The binder covers a patch made mostly of loops on a putative bacterial gluconolactonase. Much of the patch is one winding stretch whose prolines and valine offer nonpolar surface, with arginines and a phenylalanine nearby. The binder, a 69-residue minibinder, lays its first two helices across it. Every structure and outcome here is a computed prediction, and none rests on a binding measurement.

Target sequence: MTDAQATPLAPLLTPARLRQPGPPERTEVAPPTIHHAAAGAVLGEARLVTLYDGASWSEGPTWWARERTLVWSDIVGRRVLGWREDGAVDVLLDATPFINGNAVLPDGTLVHCEHGRRAISRSDGTGVATPIAWAAEGSRLNAPNDLIVTPDGAIWFSDPTFGLENPKQGVPGRSESGRTAICRIDEDGTVRRMVDMAQPNGLAFSPDRRTFYASQTPEHGEGEVAICAFDWDGTALSNRRRFATMAEGIPDGFTIDRRGWLWSSSAKGVELFDDDGTHLATVPTPETCSNCTFDADEMRLFVTGGAHLWMLPLA

Starting binder: EIDFDDDGGRDAEELFLEMLQRIWEAWMENDNDDEARELLQLLYEAFLDGNVDEDAWERAKRLYKRLVE

Structure prediction before any mutation:
Amino acid sequence: MTDAQATPLAPLLTPARLRQPGPPERTEVAPPTIHHAAAGAVLGEARLVTLYDGASWSEGPTWWARERTLVWSDIVGRRVLGWREDGAVDVLLDATPFINGNAVLPDGTLVHCEHGRRAISRSDGTGVATPIAWAAEGSRLNAPNDLIVTPDGAIWFSDPTFGLENPKQGVPGRSESGRTAICRIDEDGTVRRMVDMAQPNGLAFSPDRRTFYASQTPEHGEGEVAICAFDWDGTALSNRRRFATMAEGIPDGFTIDRRGWLWSSSAKGVELFDDDGTHLATVPTPETCSNCTFDADEMRLFVTGGAHLWMLPLA
Amino acid sequence: EIDFDDDGGRDAEELFLEMLQRIWEAWMENDNDDEARELLQLLYEAFLDGNVDEDAWERAKRLYKRLVE
Repeated sequence: MTDAQATPLAPLLTPARLRQPGPPERTEVAPPTIHHAAAGAVLGEARLVTLYDGASWSEGPTWWARERTLVWSDIVGRRVLGWREDGAVDVLLDATPFINGNAVLPDGTLVHCEHGRRAISRSDGTGVATPIAWAAEGSRLNAPNDLIVTPDGAIWFSDPTFGLENPKQGVPGRSESGRTAICRIDEDGTVRRMVDMAQPNGLAFSPDRRTFYASQTPEHGEGEVAICAFDWDGTALSNRRRFATMAEGIPDGFTIDRRGWLWSSSAKGVELFDDDGTHLATVPTPETCSNCTFDADEMRLFVTGGAHLWMLPLA
Repeated sequence: EIDFDDDGGRDAEELFLEMLQRIWEAWMENDNDDEARELLQLLYEAFLDGNVDEDAWERAKRLYKRLVE
């Protein structure tokens, strides 16, 4: 019952290297479509490159600055992967419980959304992740999908049911709460449901943290597919409103840059909106993209989709 | 059909997971079988915990035969 009785020895970790160091390859796609001159200045002559194409279902990218590594998940392959700046791709966590979203805590360790254990977990990017939350307000979580960490160390995550409904991406189950919500874990470990949403997915704060964004992506008519915005006053979300919709596909995952612009996945690629919801540009991808994130300096946008990890170097 | 006679154990977990996924797909076509769903959930929990013993294999094989075959 203690770790001394049942804990296996930590394996001798020889990181599996899935791609050797080397340059990325230019991706054969159309250049960005610019709808507003401000986006043209940011995108410049940037062209998408392919960093990796060997996953089964890519998601959950996050920049791990301490290790200078882009972390992302292959949900179906049950791995958390790391792209190194020399072009190598390594397996960070293997045989995972269908990890989806990844984020970085203030101490530089990783946190993960786990479909398979219906939990939020923590790891140091090696070995096995340890669950840190599995219930909110007395009832079990569904299948946490995506997450962010705010500077105070709080963890915000989406808790839809997709990971309970897809044989390739999770485990069979039913929602015990009957709710799908955005949740928050305080520094003391308390888990609260902050707002009910129809199958919440991506999420992010504006740079000033006065606006919270979350997408809802219900299937089969259970609500509007959209990115919603909320006011955040430090305690509660209020004033829910539609922020943006995708012309094709769903706003699965998205990120907000330092100027407050929203970069969303879609079936066409990455769709760029300013803080008023004006559609500024489309960055095509070869297939539906699922999520995206920036490096720490916002000089590179990393994009996941299907088998792929792509990158767009910005001006 | 899955061949449960393993080639040395390295893929045993992969074979078990594949069997569970096929059971789940078959169960979705007959989704009013709550007893099968509950057993399938327990087998997935055993898999994720690294606790797949001979009883888990035997239960999974019986459920596979009932729902997939």

In the starting model, the binder's first helix places Leu17 against the target's Arg78 and Phe98, while Gln21, Trp24, Glu25 and Met28 gather around the target's Pro167. On the second helix, Leu40, Gln41 and Tyr44 meet the target's Pro172, and Asp34 forms a salt bridge with its Arg174. Further along, the binder's Phe47 touches the target's Arg78, and Leu48 reaches its Pro97 and Gly116. Each candidate is made from the best design so far and compared with it.

## Candidate 1: Phe47Glu

With Phe47Glu, predicted affinity decreases sharply. The binder's phenylalanine lies against the target's Arg78, and the glutamate forms a salt bridge with that arginine instead. Elsewhere, the binder's Leu17 leaves the target's Phe98, and Gln21 and Gln41 lose their hydrogen bonds to the target's backbone. An exposed salt bridge competes with water, and it probably cannot repay the loss of a broad ring that helps seat the binder.

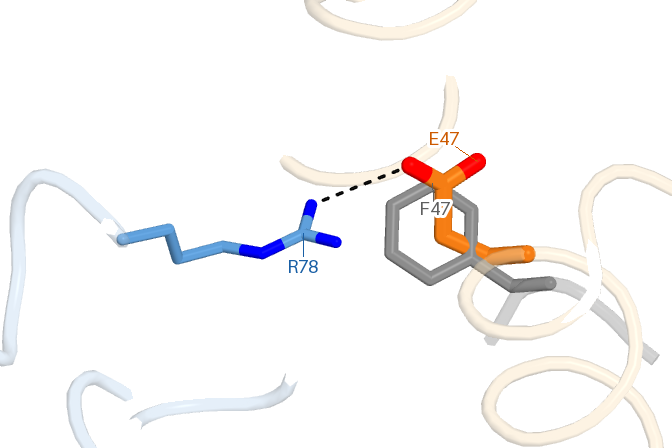
Phe47Glu beside the target's Arg78, with the old side chain in gray, the new one in orange and target residues in blue. The close-ups each come from a single predicted structure, whose polar contacts are dashed; the text follows the consensus of the predictions, so the two can differ.

## Candidate 2: Trp24Ala

Trp24Ala makes a far poorer predicted binder. The tryptophan, on the first helix, spreads across the target from Leu164 to Pro167 and from Gly170 to Pro172, whereas alanine reaches only the prolines. The binder's Gln21 and Met28 pick up contacts, but Leu17, Glu25 and Gln41 lose some. A methyl group seems much too small for the space the indole ring fills.

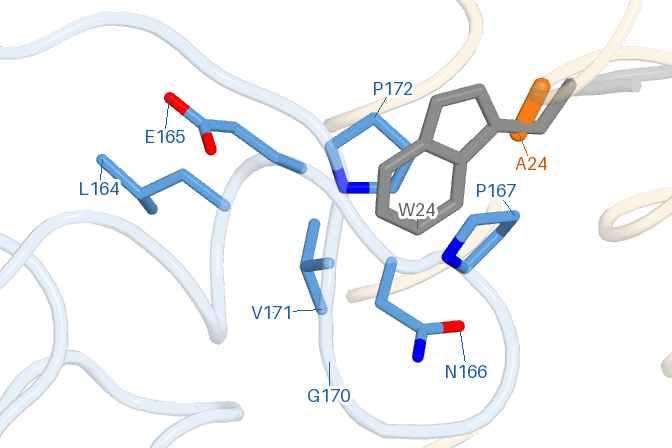
Trp24Ala against the target's Leu164 to Pro167 and Gly170 to Pro172.

## Candidate 3: Leu40Gly

The substitution Leu40Gly causes the modelled interface to deteriorate badly. Leucine rests on the target's Pro172, but glycine makes no lasting contact, the binder shifts, and its Leu17 comes away from the target's Phe98. Glycine both removes nonpolar surface and tends to destabilize helices, and either effect could be responsible.

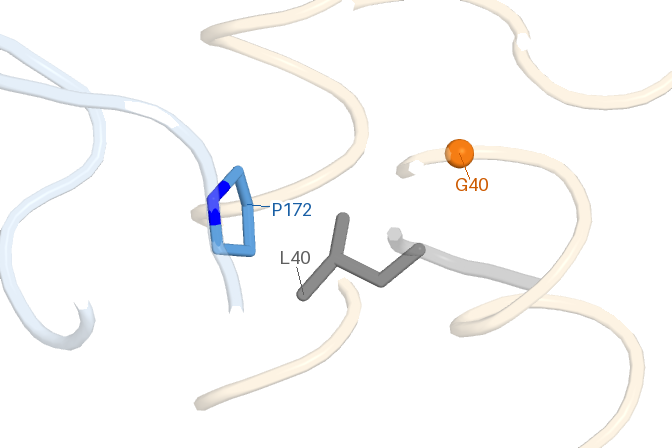
Leu40Gly next to the target's Pro172.

## Candidate 4: Leu17Phe

Leu17Phe is predicted to diminish binding. The ring touches the target's Arg78 and Phe98 just as leucine does, but the binder's Gln21 and Gln41 no longer hydrogen-bond to the backbone of the target's Pro167 and Pro172. The bulkier side chain may nudge the helices out of place without finding any new partner.

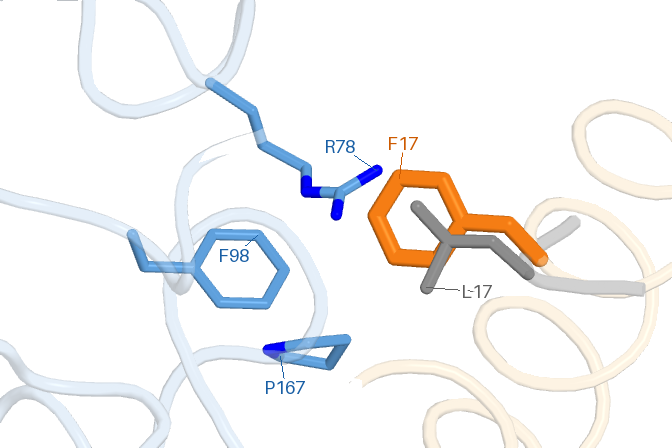
Leu17Phe among the target's Arg78, Phe98 and Pro167.

## Candidate 5: Tyr44Phe

Predicted affinity increases with Tyr44Phe. Both rings sit on the target's Val171 and Pro172, so the contacts alone do not explain the gain. One possibility is that the tyrosine hydroxyl is partly shielded from water with no hydrogen bond to compensate, a cost phenylalanine avoids. This becomes the best design so far, and Phe44 is carried forward.

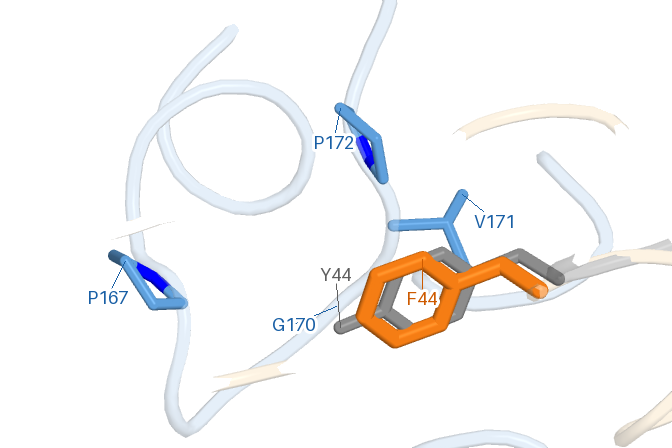
Tyr44Phe with the target's Pro167, Gly170, Val171 and Pro172.

## Candidate 6: Gln41Arg + Glu58Lys

Together, Gln41Arg + Glu58Lys leave predicted binding about the same. Glutamine touches the target's Pro172 and hydrogen-bonds to its backbone, while arginine only grazes it. Position 58, on the binder's third helix, stays clear of the target with either charge. The hydrogen bond appears dispensable, although the two changes could offset each other. Neither is kept from this candidate.

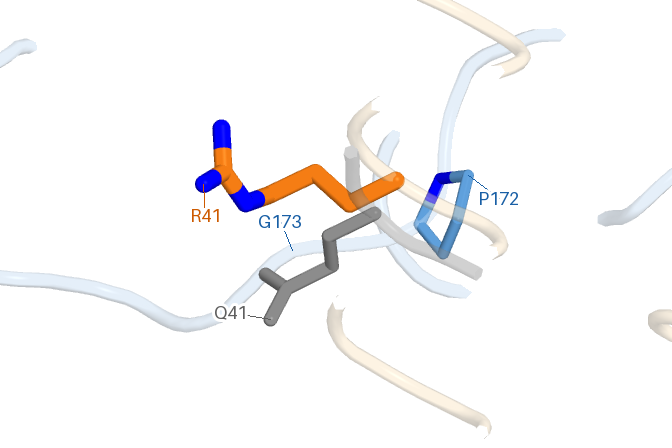
Gln41Arg near the target's Pro172 and Gly173.

## Candidate 7: Glu13Pro

Glu13Pro makes no real difference to predicted affinity. Neither residue holds a contact with the target. Proline usually disrupts a helix, but this position is near the start of the binder's first one, where it is often tolerated. The best design so far stays as it is.

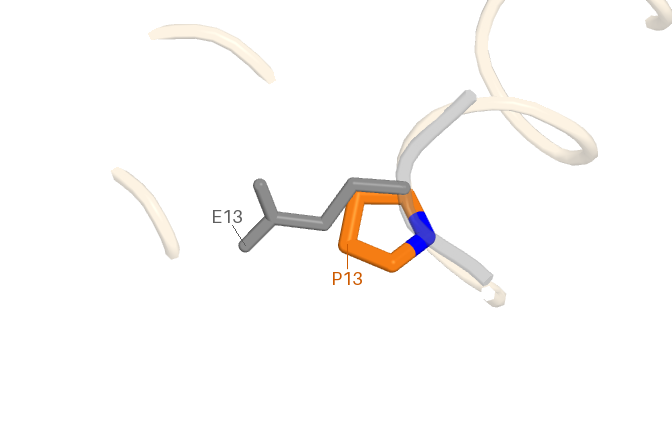
Glu13Pro, with no target residue close enough to be drawn.

## Candidate 8: Arg37Phe + Gln41Arg

With Arg37Phe + Gln41Arg, the modelled interface improves. The binder's Arg37 sits against the target's Arg174, putting like charges together. Phenylalanine removes that repulsion and lies along the target's Pro172, Gly173 and Arg174. The new Arg41 still touches Pro172, but gives up the backbone hydrogen bond and approaches another positive charge, the target's Arg140.

Phe37 is the more plausible source of the gain, given its wider contact and the neutral result of the earlier pair containing Gln41Arg. Neither substitution is tested alone, however, so the credit belongs to the pair. Both join Phe44 in the best design so far.

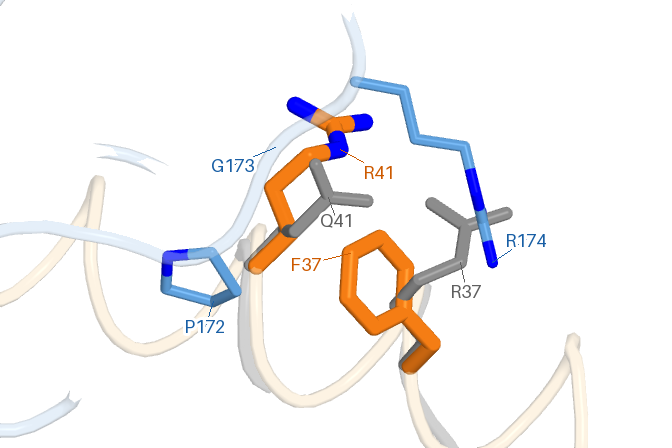
Arg37Phe + Gln41Arg alongside the target's Pro172, Gly173 and Arg174.

## Candidate 9: Trp24Leu + Phe47Val

The candidate with Trp24Leu + Phe47Val is far inferior by the score. No reliable binding arrangement emerges, so its contacts cannot be read. Both substitutions shrink an aromatic side chain, one covering the target's Pro167 and Pro172 region and the other facing its Arg78. Lost packing is a reasonable guess, but the effect cannot be divided between them.

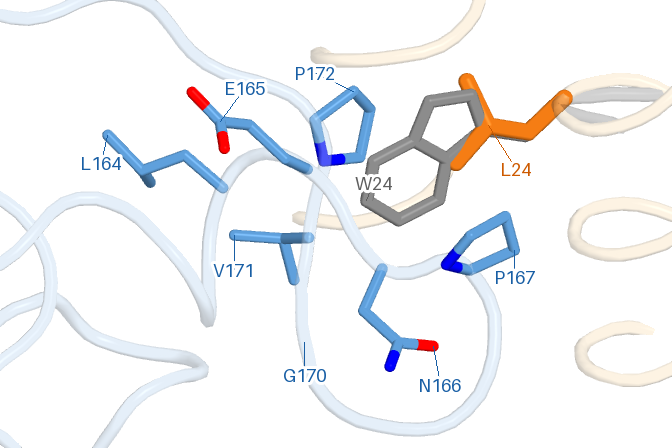
Trp24Leu overlaid on the earlier design's pose, with the target's Leu164 to Pro167 and Gly170 to Pro172.

## Candidate 10: Glu13Pro + Trp27His

Predicted affinity holds roughly steady with Glu13Pro + Trp27His. In the best design so far, Glu13 just brushes the target's Arg78 and Trp27 its Arg174. Both faint contacts disappear, as does that of the binder's Arg41 with the target's Pro172. Unlike Trp24, this tryptophan seems peripheral to the interface. The pair is not carried forward.

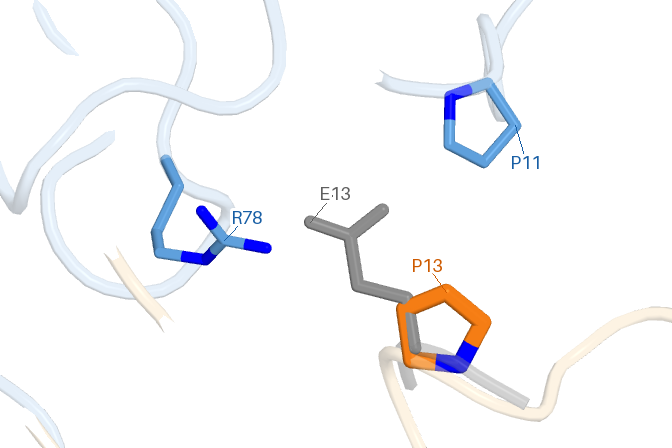
Glu13Pro with the target's Pro11 and Arg78.

## Candidate 11: Ala46Leu

Ala46Leu is predicted to diminish binding greatly. The alanine, on the second helix, has no stable contact with the target, yet the leucine variant cannot be placed with confidence. Interface contacts do not account for this. The larger side chain may crowd the binder's own core and disturb the helices that face the target.

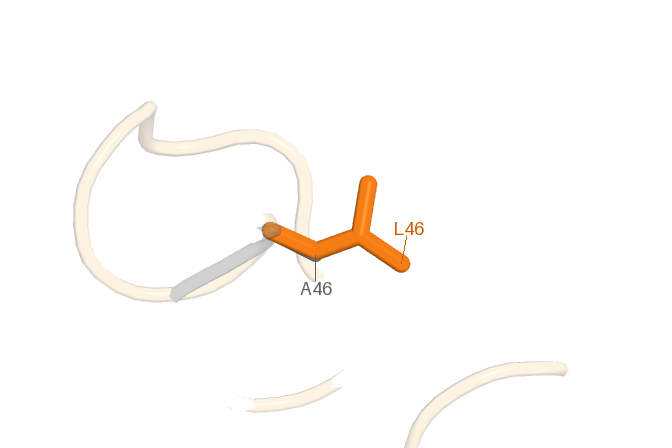
Ala46Leu overlaid on the earlier design's pose, with no target residue near enough to be drawn.

## Candidate 12: Trp24Met + Arg59Glu

Trp24Met + Arg59Glu gives a much poorer predicted binder. Methionine keeps the target's Glu165, Pro167 and Pro172 but misses Leu164, Asn166, Gly170 and Val171. The binder's Arg41 also moves away from the target's Pro172 and Arg140. Position 59, on the third helix, is off the interface before and after. Its charge reversal may contribute, but the result fits the alanine and leucine variants in suggesting that position 24 needs a broad, flat ring.

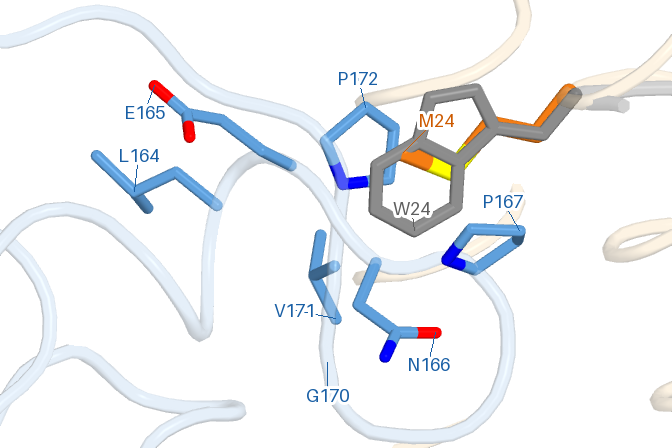
Trp24Met against the target's Leu164 to Pro167 and Gly170 to Pro172.

## Candidate 13: Phe44Trp

Under Phe44Trp, the modelled interface deteriorates markedly. Tryptophan still meets the target's Val171 and Pro172, but the binder's Leu48 loses the target's Pro97, and its Arg41 withdraws from Pro172 and Arg140. The larger ring may prop the second helix away from the surface. Together with the tyrosine result, this suggests a snug nonpolar site that phenylalanine already fills.

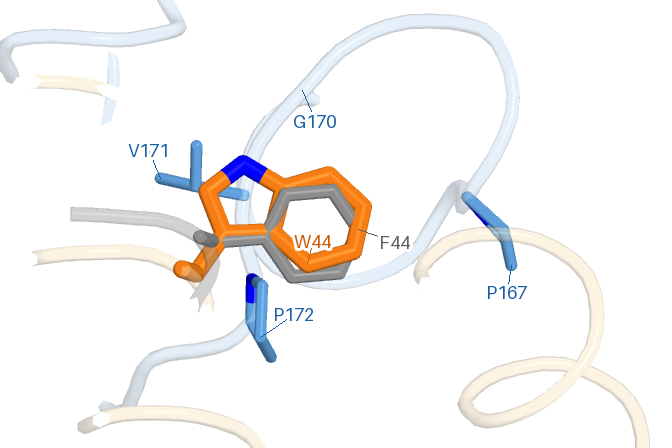
Phe44Trp with the target's Pro167, Gly170, Val171 and Pro172.

## Candidate 14: Glu13Leu

Glu13Leu leaves predicted affinity essentially unchanged. The glutamate's marginal contact with the target's Arg78 goes, and the binder's neighboring Glu14 forms a salt bridge with that arginine. As with proline, the side chain at position 13 seems to matter little, and the substitution is not kept.

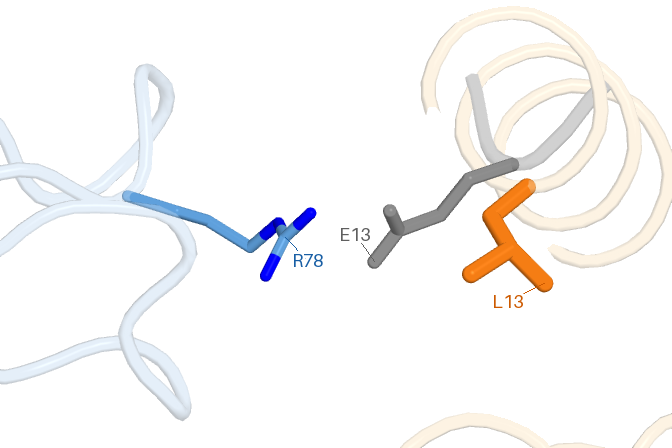
Glu13Leu near the target's Arg78.

## Candidate 15: Leu17Ala + Leu40Phe

For Leu17Ala + Leu40Phe, predicted affinity decreases steeply. The leucines cover the target's Arg78 and Phe98 on one side and its Pro172 on the other, and the variant has no dependable pose to compare with them. Alanine could leave a gap and phenylalanine could crowd the proline, but either or both may be the cause.

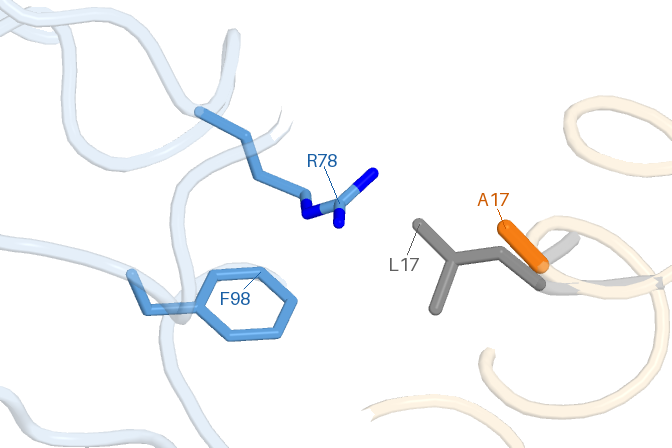
Leu17Ala overlaid on the earlier design's pose, with the target's Arg78 and Phe98.

## The resulting design

The best design overall is candidate 8, carrying Arg37Phe + Gln41Arg + Tyr44Phe. It is a better predicted binder than the starting design, and its interface is modelled with confidence.

Final binder: EIDFDDDGGRDAEELFLEMLQRIWEAWMENDNDDEAFELLRLLFEAFLDGNVDEDAWERAKRLYKRLVE

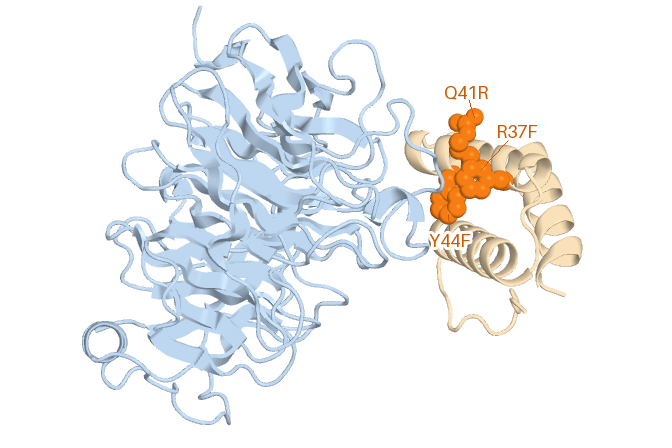
The whole final complex, with the target in pale blue, the binder in pale orange and the side chains that differ from the start as orange spheres.

## What this target wants

The predictions favor closely fitted nonpolar side chains around the target's Pro167, Val171 and Pro172. On the binder, that means tryptophan at 24, leucine at 40 and phenylalanine at 44, where it does better than tyrosine or tryptophan. Phenylalanine at 37, introduced with Arg41, extends this surface toward the target's Arg174. Near the target's Arg78, the models prefer leucine at binder position 17 and phenylalanine at 47. The binder's Gln21, Glu25, Met28, Asp34 and Leu48 complete the interface, though none is varied.

The changes to avoid, by these predictions, are shrinking the binder's Trp24 or Leu40, enlarging its Leu17 or Phe44, and trading the Phe47 ring for a salt bridge. Position 13 is tolerant, and 27, 41 and 58 appear so in the pairs tried. Lying off the interface does not make a position free to change, however: binder position 46 has no steady contact with the target, yet the models strongly favor alanine over leucine there.